# Design review: a nanobody against a Sphingobacterium DUF1508 protein

The target is a DUF1508 domain-containing protein from Sphingobacterium.

Target sequence: MGIFEITLTKYGEYQFQLIADNGQVILNSECYITKENCLNSIASIRRNAKDDTKIKCRAISGKLYFELTGDNGQIVGSGLKYESLASLINAIEFVRSFSETALINDRTL

Starting nanobody (VHH), numbered sequentially along the chain: QVQLVESGGGLVQAGGSLRLSCAASGSLTNVLYYGWYRQAPGKQRELVAAIFKSGIIAYADSVKGRFTLSRDNAKNTVYLQMNSLKPEDTAVYYCNVKDDEEYWGQGTQVTVSS

Backbone model:
């Protein structure tokens, strides 16, 4: 089970994280000036989580990570840096399995 | 028991191409991924490319656009097509498979001369 958690930055911008039941952060968002754009990016992830063409995996400086893209090719979420292929795959599978049904915890209210 | 055998390494001039093969023998029941790693003298082993069970492929940024990973499931074999080779690609290349356990090949030397 996953939760999208929305918070404000110190500059008043909106951001979200996808968080697993154990508190592990799976995805980080961009920053958004409006809550509407933040929510639209969450909706994009829910629609596209199982679309493998929207998942880009890379190895940079010995670390592994992935990015999710939206319909227009923009990055809507990024994984953490992973030390192993197994942990990268587990994080991607979490996104694919739980993003559509994850609840939203809006901590800006 | 699973054994991995790499082949296709060798000496090539810069700009050239090589194709590495990794054949798995034995019983693999539920492969999570196949991977290629490389280790140059005095450096840590680094990921080159991996193909997941789902078919998603990851590439190191240093090889993206030049290397292509592919898989033949009927033969339990993965291939790494290496084009536009550079001297910095010189390394021992290791095949890796994750099933319930993690298996490594013995490695194949790739040497790219300038």
């Amino acid at each position: 089970m996953g939760i999208f958690e929305i918070t404000l930055t110190k500059y008043g911008e909106y951001q979200f994280q996808l968080i697993a039941d154990n508190g592990q952060v799976i995805l980080n968002s961009e920053c958004y000036i409006t809550k509407e754009n933040c929510l639209n990016s969450i909706a994009s992830i829910r629609r596209n989580a199982k679309d493998d063409t929207k998942i880009k995996c890379r190895a940079i400086s010995g670390k592994l990570y992935f990015e999710l893209t939206g319909d227009n090719g923009q990055i809507v979420g990024s994984g953490l840096k992973y030390e192993s292929l197994a942990s990268l795959i587990n994080a991607i599978e979490f996104v694919r399995s739980f993003s559509e049904t994850a609840l939203i915890n809006d901590r800006t209210l | 028991q699973v054994q991995l055998v790499e082949s296709g390494g060798g000496l090539v001039q810069a700009g050239g191409s090589l194709r590495l093969s990794c054949a798995a023998s034995g019983s693999l029941t539920n492969v999570l991924y196949y991977g290629w790693y490389r280790q140059a003298p005095g450096k840590q082993r680094e990921l080159v490319a991996a193909i997941f069970k789902s078919g998603i492929i990851a590439y190191a940024d240093s090889v993206k656009g030049r290397f292509t990973l592919s898989r033949d499931n009927a033969k339990n074999t993965v291939y790494l097509q290496m084009n536009s080779l550079k001297p910095e690609d010189t390394a021992v290349y290791y095949c890796n498979v994750k099933d319930d356990e993690e298996y490594w090949g013995q490695g194949t030397q790739v040497t790219v001369s300038s």

All structures and outcomes here are computed predictions, and none has been confirmed by experiment.

## A58V

The starting nanobody is the first template. It has no reliable placement on the target, so its CDR2 residue A58 has no contacts to assign. A58V makes for a far better predicted binder and becomes the template.

The complex now takes a defined shape, with V58 resting on target C57, R58 and A59. Valine is larger than alanine and favors an extended backbone, which probably suits this target strand.

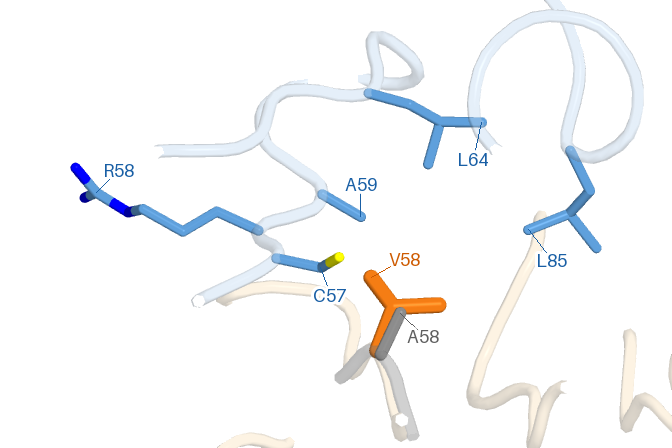
A58V near target C57, R58 and A59, with the old side chain gray, the new one orange and target residues blue. Each close-up shows one of several predicted models, with close polar atoms joined by dashes; the text goes by what most predictions agree on, which may be fewer bonds.

## F52L + I57L + Y59D

In CDR2, F52 lies against target helix residues L85, L88 and I89, I57 grazes target C57, and Y59 shares a backbone hydrogen bond with target A59. The variant brings a gain in predicted affinity, and all three mutations are carried forward.

L52 retains only target I89, while the D59 backbone bonds to target C57 as well as A59. Binder Y37 gains target L85, binder L32 eases off target A86 and I89, and binder V58 leaves target A59. Better strand pairing may outweigh the lost packing, though no mutation is isolated.

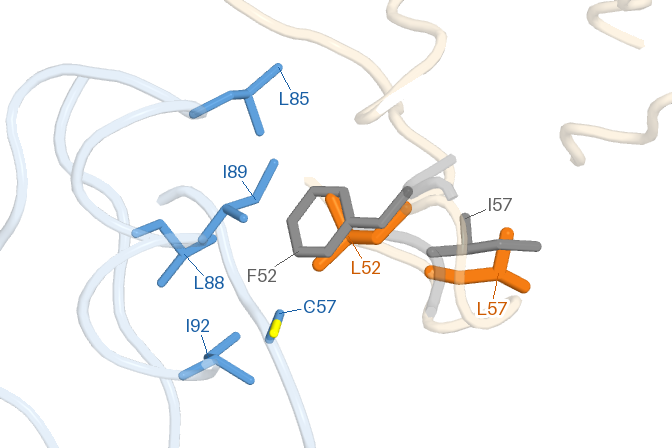
F52L and I57L near target C57, L85, L88 and I89.

## Y33L + I56N + D59W

Binder Y33, in CDR1, covers target L85 and I89, I56 sits against target D52, I55 and C57, and D59 pairs with the target strand. The variant is modelled as a severely compromised binder, and the template stays.

No reliable complex remains to inspect. A polar asparagine may suit the packing site at 56 poorly, but either other mutation could be responsible.

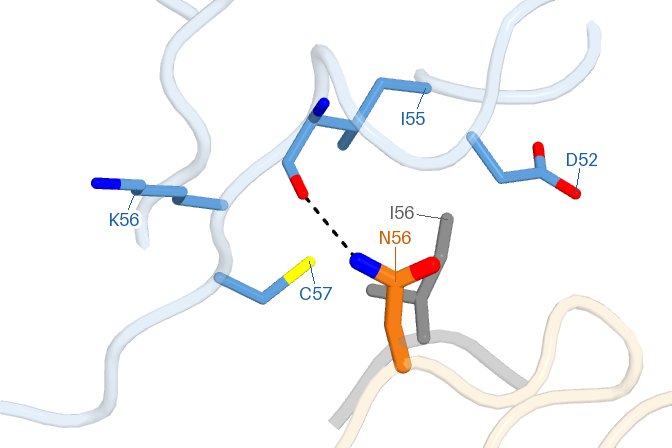
I56N near target D52, I55 and C57.

## Y33R

This mutation alone replaces the binder tyrosine lying on target L85 and I89. Predicted binding moves sharply downward from the template.

The nanobody again has no dependable placement. In this background, a flexible, charged side chain seems a poor substitute for a ring against hydrophobic helix residues.

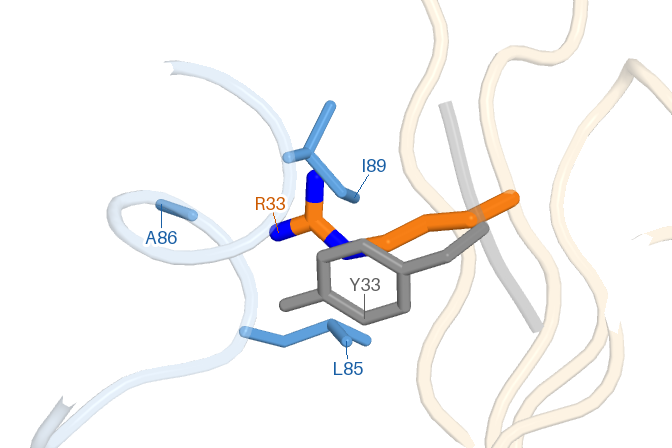
Y33R near target L85, A86 and I89.

## S54K + L57V + D59Y

Binder S54 and L57 only brush target D52 and C57, respectively, while D59 bonds to the backbone of target C57 and A59. Together, the mutations make for a worse predicted binder.

K54 reaches target R96 and V57 stays marginal, but Y59 lacks the bond to target C57. That loss may explain the decline, as might placing a lysine beside a like-charged arginine.

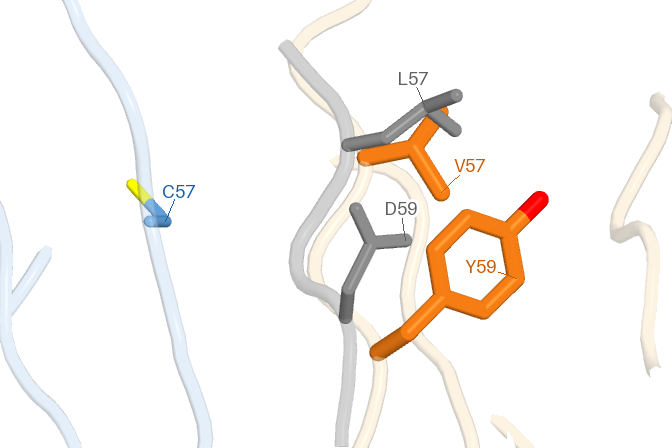
D59Y and L57V near target C57.

## L32F + L57F

Both binder leucines are peripheral, with L32 skimming target I89 and L57 skimming target C57. The result is a loss of predicted affinity.

Neither phenylalanine makes closer contact, and binder D59 loses its backbone bond to target C57. The added bulk may shift the strand pairing without supplying useful packing.

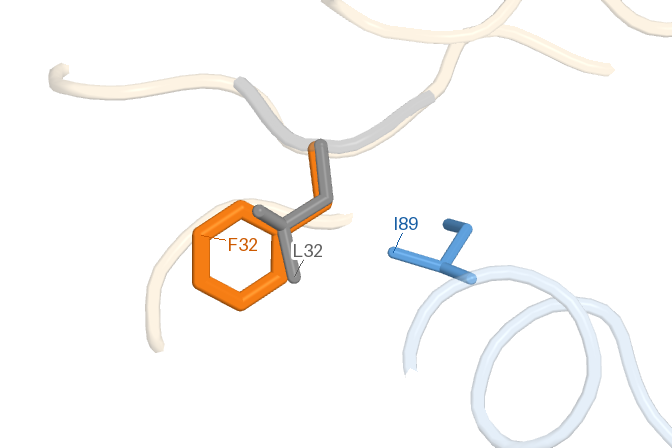
L32F near target I89.

## D100E

Binder D100, in CDR3, has no consistent contact with the target. In the prediction, the variant behaves much like the template, and it is not adopted.

E100 finds no lasting partner either. A conservative change outside the contact surface probably leaves the interface undisturbed.

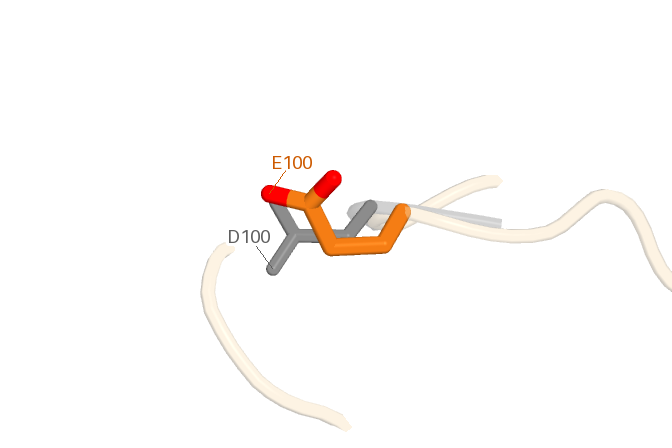
D100E, with no target residue close enough to be drawn.

## I56V + L57I + D59E

Binder I56 rests on target D52, I55 and C57, next to the lightly engaged L57 and the strand-pairing D59. Computed binding moves downward relative to the template.

V56 no longer reaches target I55, I57 remains peripheral, and E59 keeps only the bond to target A59. Both the shorter side chain at 56 and the reduced pairing are plausible causes.

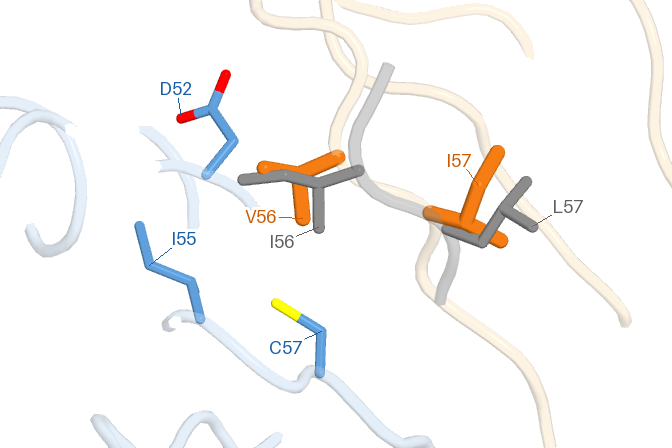
I56V and L57I near target D52, I55 and C57.

## Y33R + A50I + D59H

Binder Y33 and A50 both meet target L85, Y33 also meets target I89, and D59 holds the target strand. The combination makes for a worse binder in the model.

This time arginine at 33 is accommodated, lying against target L85 and I89, and I50 keeps target L85. H59 lacks the bond to target C57. Binder Y37 and I56 lose target L85 and C57, respectively, and binder V58 trades target R58 for L88. This suggests a shifted, less favorable fit, though it leaves unclear why the variant suffers less than Y33R alone.

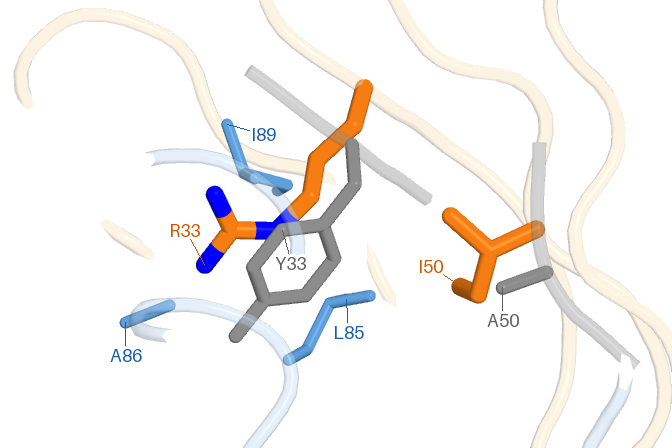
Y33R and A50I near target L85, A86 and I89.

## Y33H + K53G

Binder Y33 lies on target L85 and I89, whereas K53, in CDR2, has no stable target partner. The variant behaves as an improved binder in the prediction and becomes the template.

H33 keeps the same helix contacts, G53 stays uninvolved, and binder Y37 and L47 come off target L85. The contacts do not explain the gain. A smaller ring may fit better, or glycine may ease the CDR2 turn.

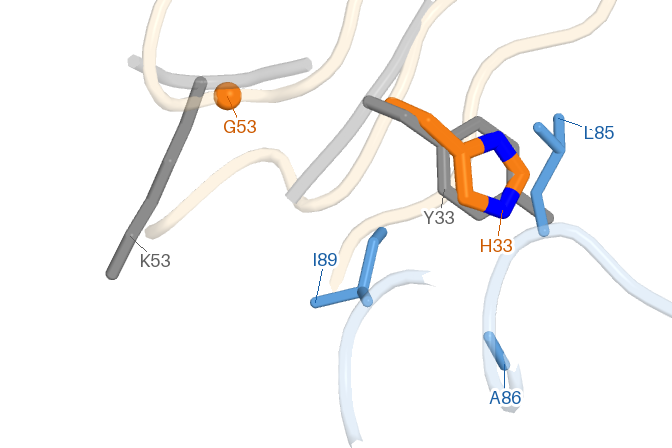
Y33H and K53G with target L85, A86 and I89.

## T29F + H33Y + D59Y

Binder T29 makes no regular target contact, H33 sits on target L85 and I89, and D59 pairs with target C57 and A59. Predicted affinity falls against the new template.

F29 remains unengaged, Y33 keeps the helix contacts, and binder Y37 and L47 return to target L85. Y59 again lacks the bond to target C57, which may matter more than the recovered packing.

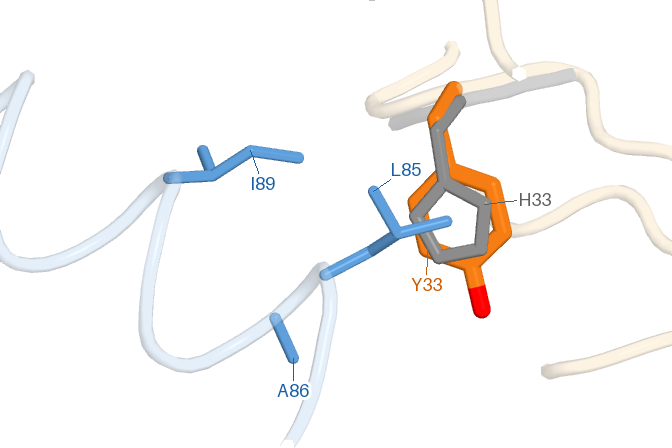
H33Y near target L85, A86 and I89.

## H33V + L57V + V58W

Binder H33 meets the target helix, L57 brushes target C57, and V58 nestles against target C57 and R58. Per the model, binding drops steeply.

No credible complex emerges. Tryptophan may be too large for the site valine occupies, and valine at 33 may cover the helix poorly, but the effects cannot be separated.

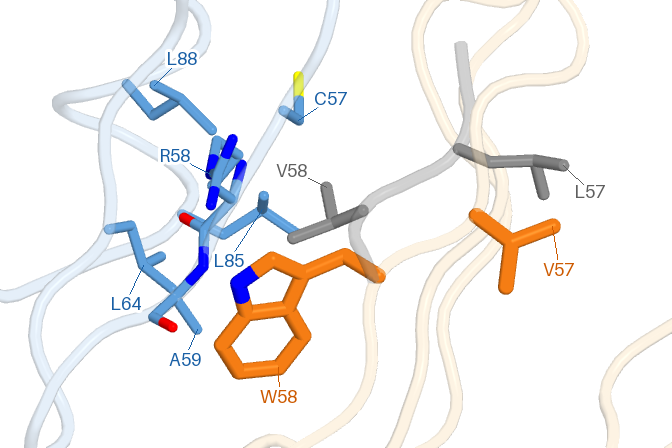
V58W and L57V near target C57, R58 and A59.

## L32M + H33R + D59Y

Binder L32 grazes target I89, H33 covers target L85 and I89, and D59 bonds to the target strand. These mutations make for a far worse predicted binder.

The placement is too uncertain to assign contacts. Arginine at 33 and tyrosine at 59 both appear in earlier weakened variants, so the helix and strand contacts may be suffering together.

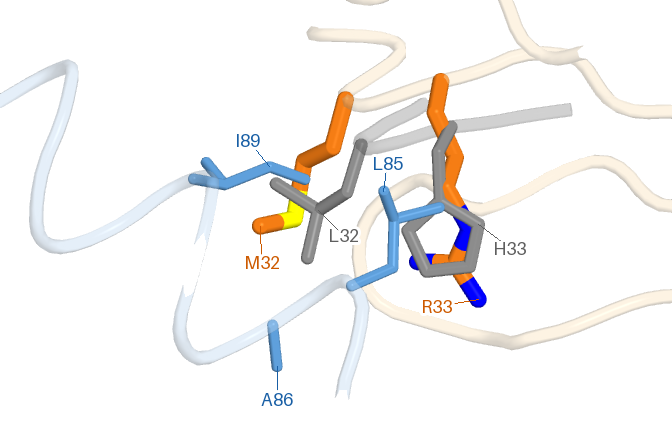
H33R and L32M near target L85, A86 and I89.

## L57A

Binder L57 makes only glancing contact with target C57. Predicted affinity is about level with the template, which keeps its leucine.

A57 touches the same residue just as lightly. Since trimming the side chain changes so little, the leucine probably contributes little to the interface.

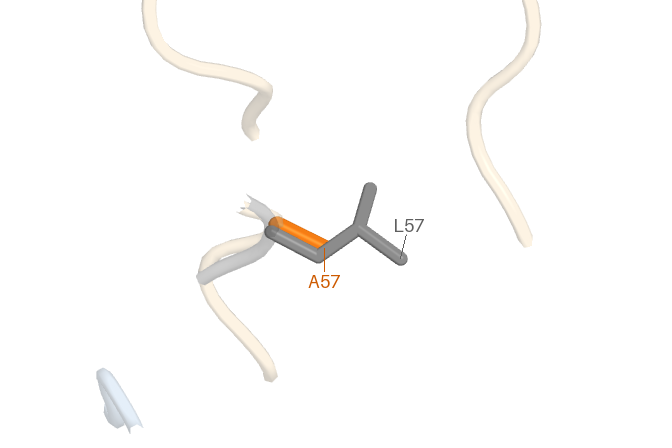
L57A, with no target residue near enough to be shown.

## A50P + D59Q

Binder A50 sits against target L85, and D59 pairs with target C57 and A59. The variant is predicted to be a badly compromised binder.

P50 and Q59 preserve those contacts, and binder V58 even gains target A59, so the contacts offer no explanation. Proline lacks a backbone NH and may strain the nanobody's own strand.

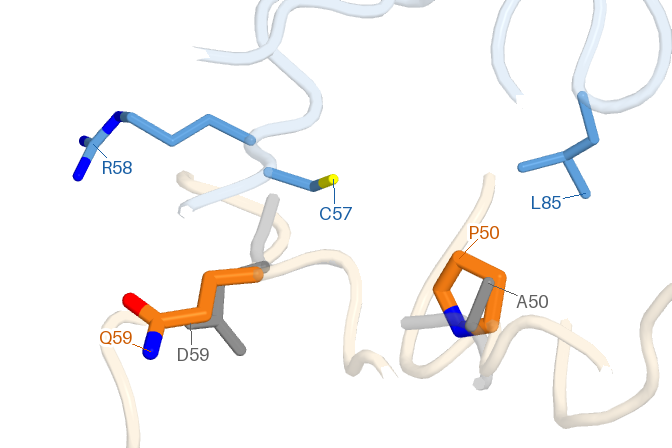
D59Q and A50P near target C57, R58 and L85.

## H33I + L57W

Binder H33 rests on target L85 and I89, while L57 skims target C57. Modelled binding moves far below the template.

No trustworthy arrangement remains. Leucine, valine and now isoleucine at 33 all accompany this result, hinting that hydrophobicity alone is insufficient there. None is tested alone, however, and each comes with a bulky tryptophan in CDR2.

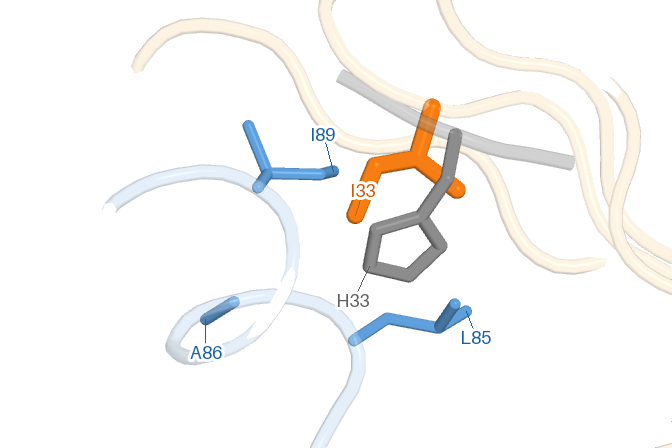
H33I near target L85, A86 and I89.

## L57S + D59E

Binder L57 lightly touches target C57, and D59 bonds to the backbone of target C57 and A59. The pair makes for a worse predicted binder.

S57 and E59 keep these contacts, leaving the cause unclear. Intact pairing is evidently not sufficient: the shorter aspartate may fit better at 59, or serine may support the strand less well.

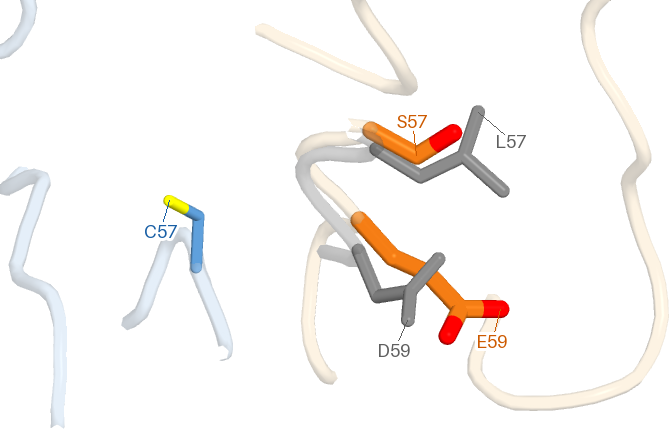
D59E and L57S near target C57.

## V58P + D59S

Binder V58 lies against target C57 and R58, beside the backbone bonds made by D59. The variant shows a large loss of predicted affinity.

The nanobody can no longer be placed reliably. Proline probably distorts the segment that pairs with the target, although serine may contribute.

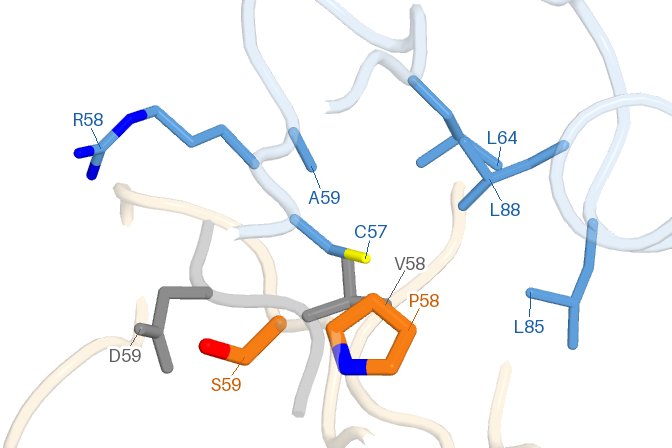
V58P and D59S near target C57, R58 and A59.

## Y33H + F52L + K53G + I57L + A58V + Y59D

The best design overall is the template established by Y33H + K53G. It is predicted to bind far better than the starting nanobody, with moderate confidence in its interface.

Final sequence: QVQLVESGGGLVQAGGSLRLSCAASGSLTNVLHYGWYRQAPGKQRELVAAILGSGILVDADSVKGRFTLSRDNAKNTVYLQMNSLKPEDTAVYYCNVKDDEEYWGQGTQVTVSS

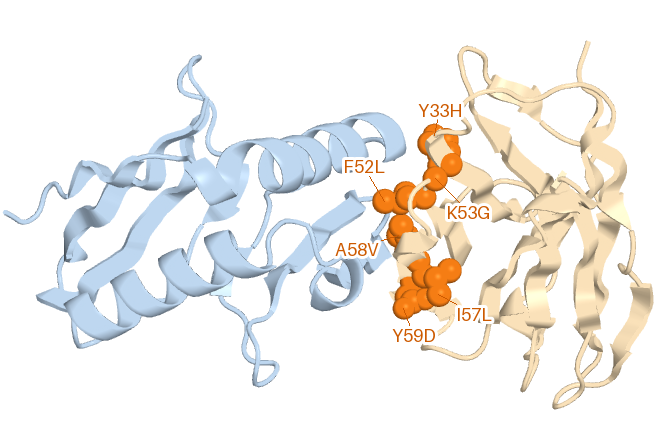
The final complex, with the target pale blue, the binder pale orange and side chains that differ from the start as orange spheres.

The predictions favor a binder that pairs with the target strand at C57 to A59 and covers the target helix at L85 and I89. Along the strand, they favor valine at binder position 58, the only gain traced to a single mutation. Isoleucine at 56, reaching target D52, I55 and C57, and aspartate at 59, bonding through its backbone, are supported only by combined changes. Binder framework residue D61, never varied, adds a salt bridge to target R58, a backbone bond to target A59 and packing on target I60, so an acidic residue there looks worth keeping.

On the helix side, the favored binder has a ring at 33, best seen as histidine together with glycine at 53, plus a small alanine at 50 and an aliphatic leucine at 52. Binder position 57 tolerates alanine, and 100 tolerates glutamate.

The predictions disfavor arginine at binder position 33. With less certainty, because the mutations come in groups, they also disfavor aliphatic residues at 33, proline at 50 or 58, large aromatics at 57 to 59, and changes that cost the backbone bond to target C57.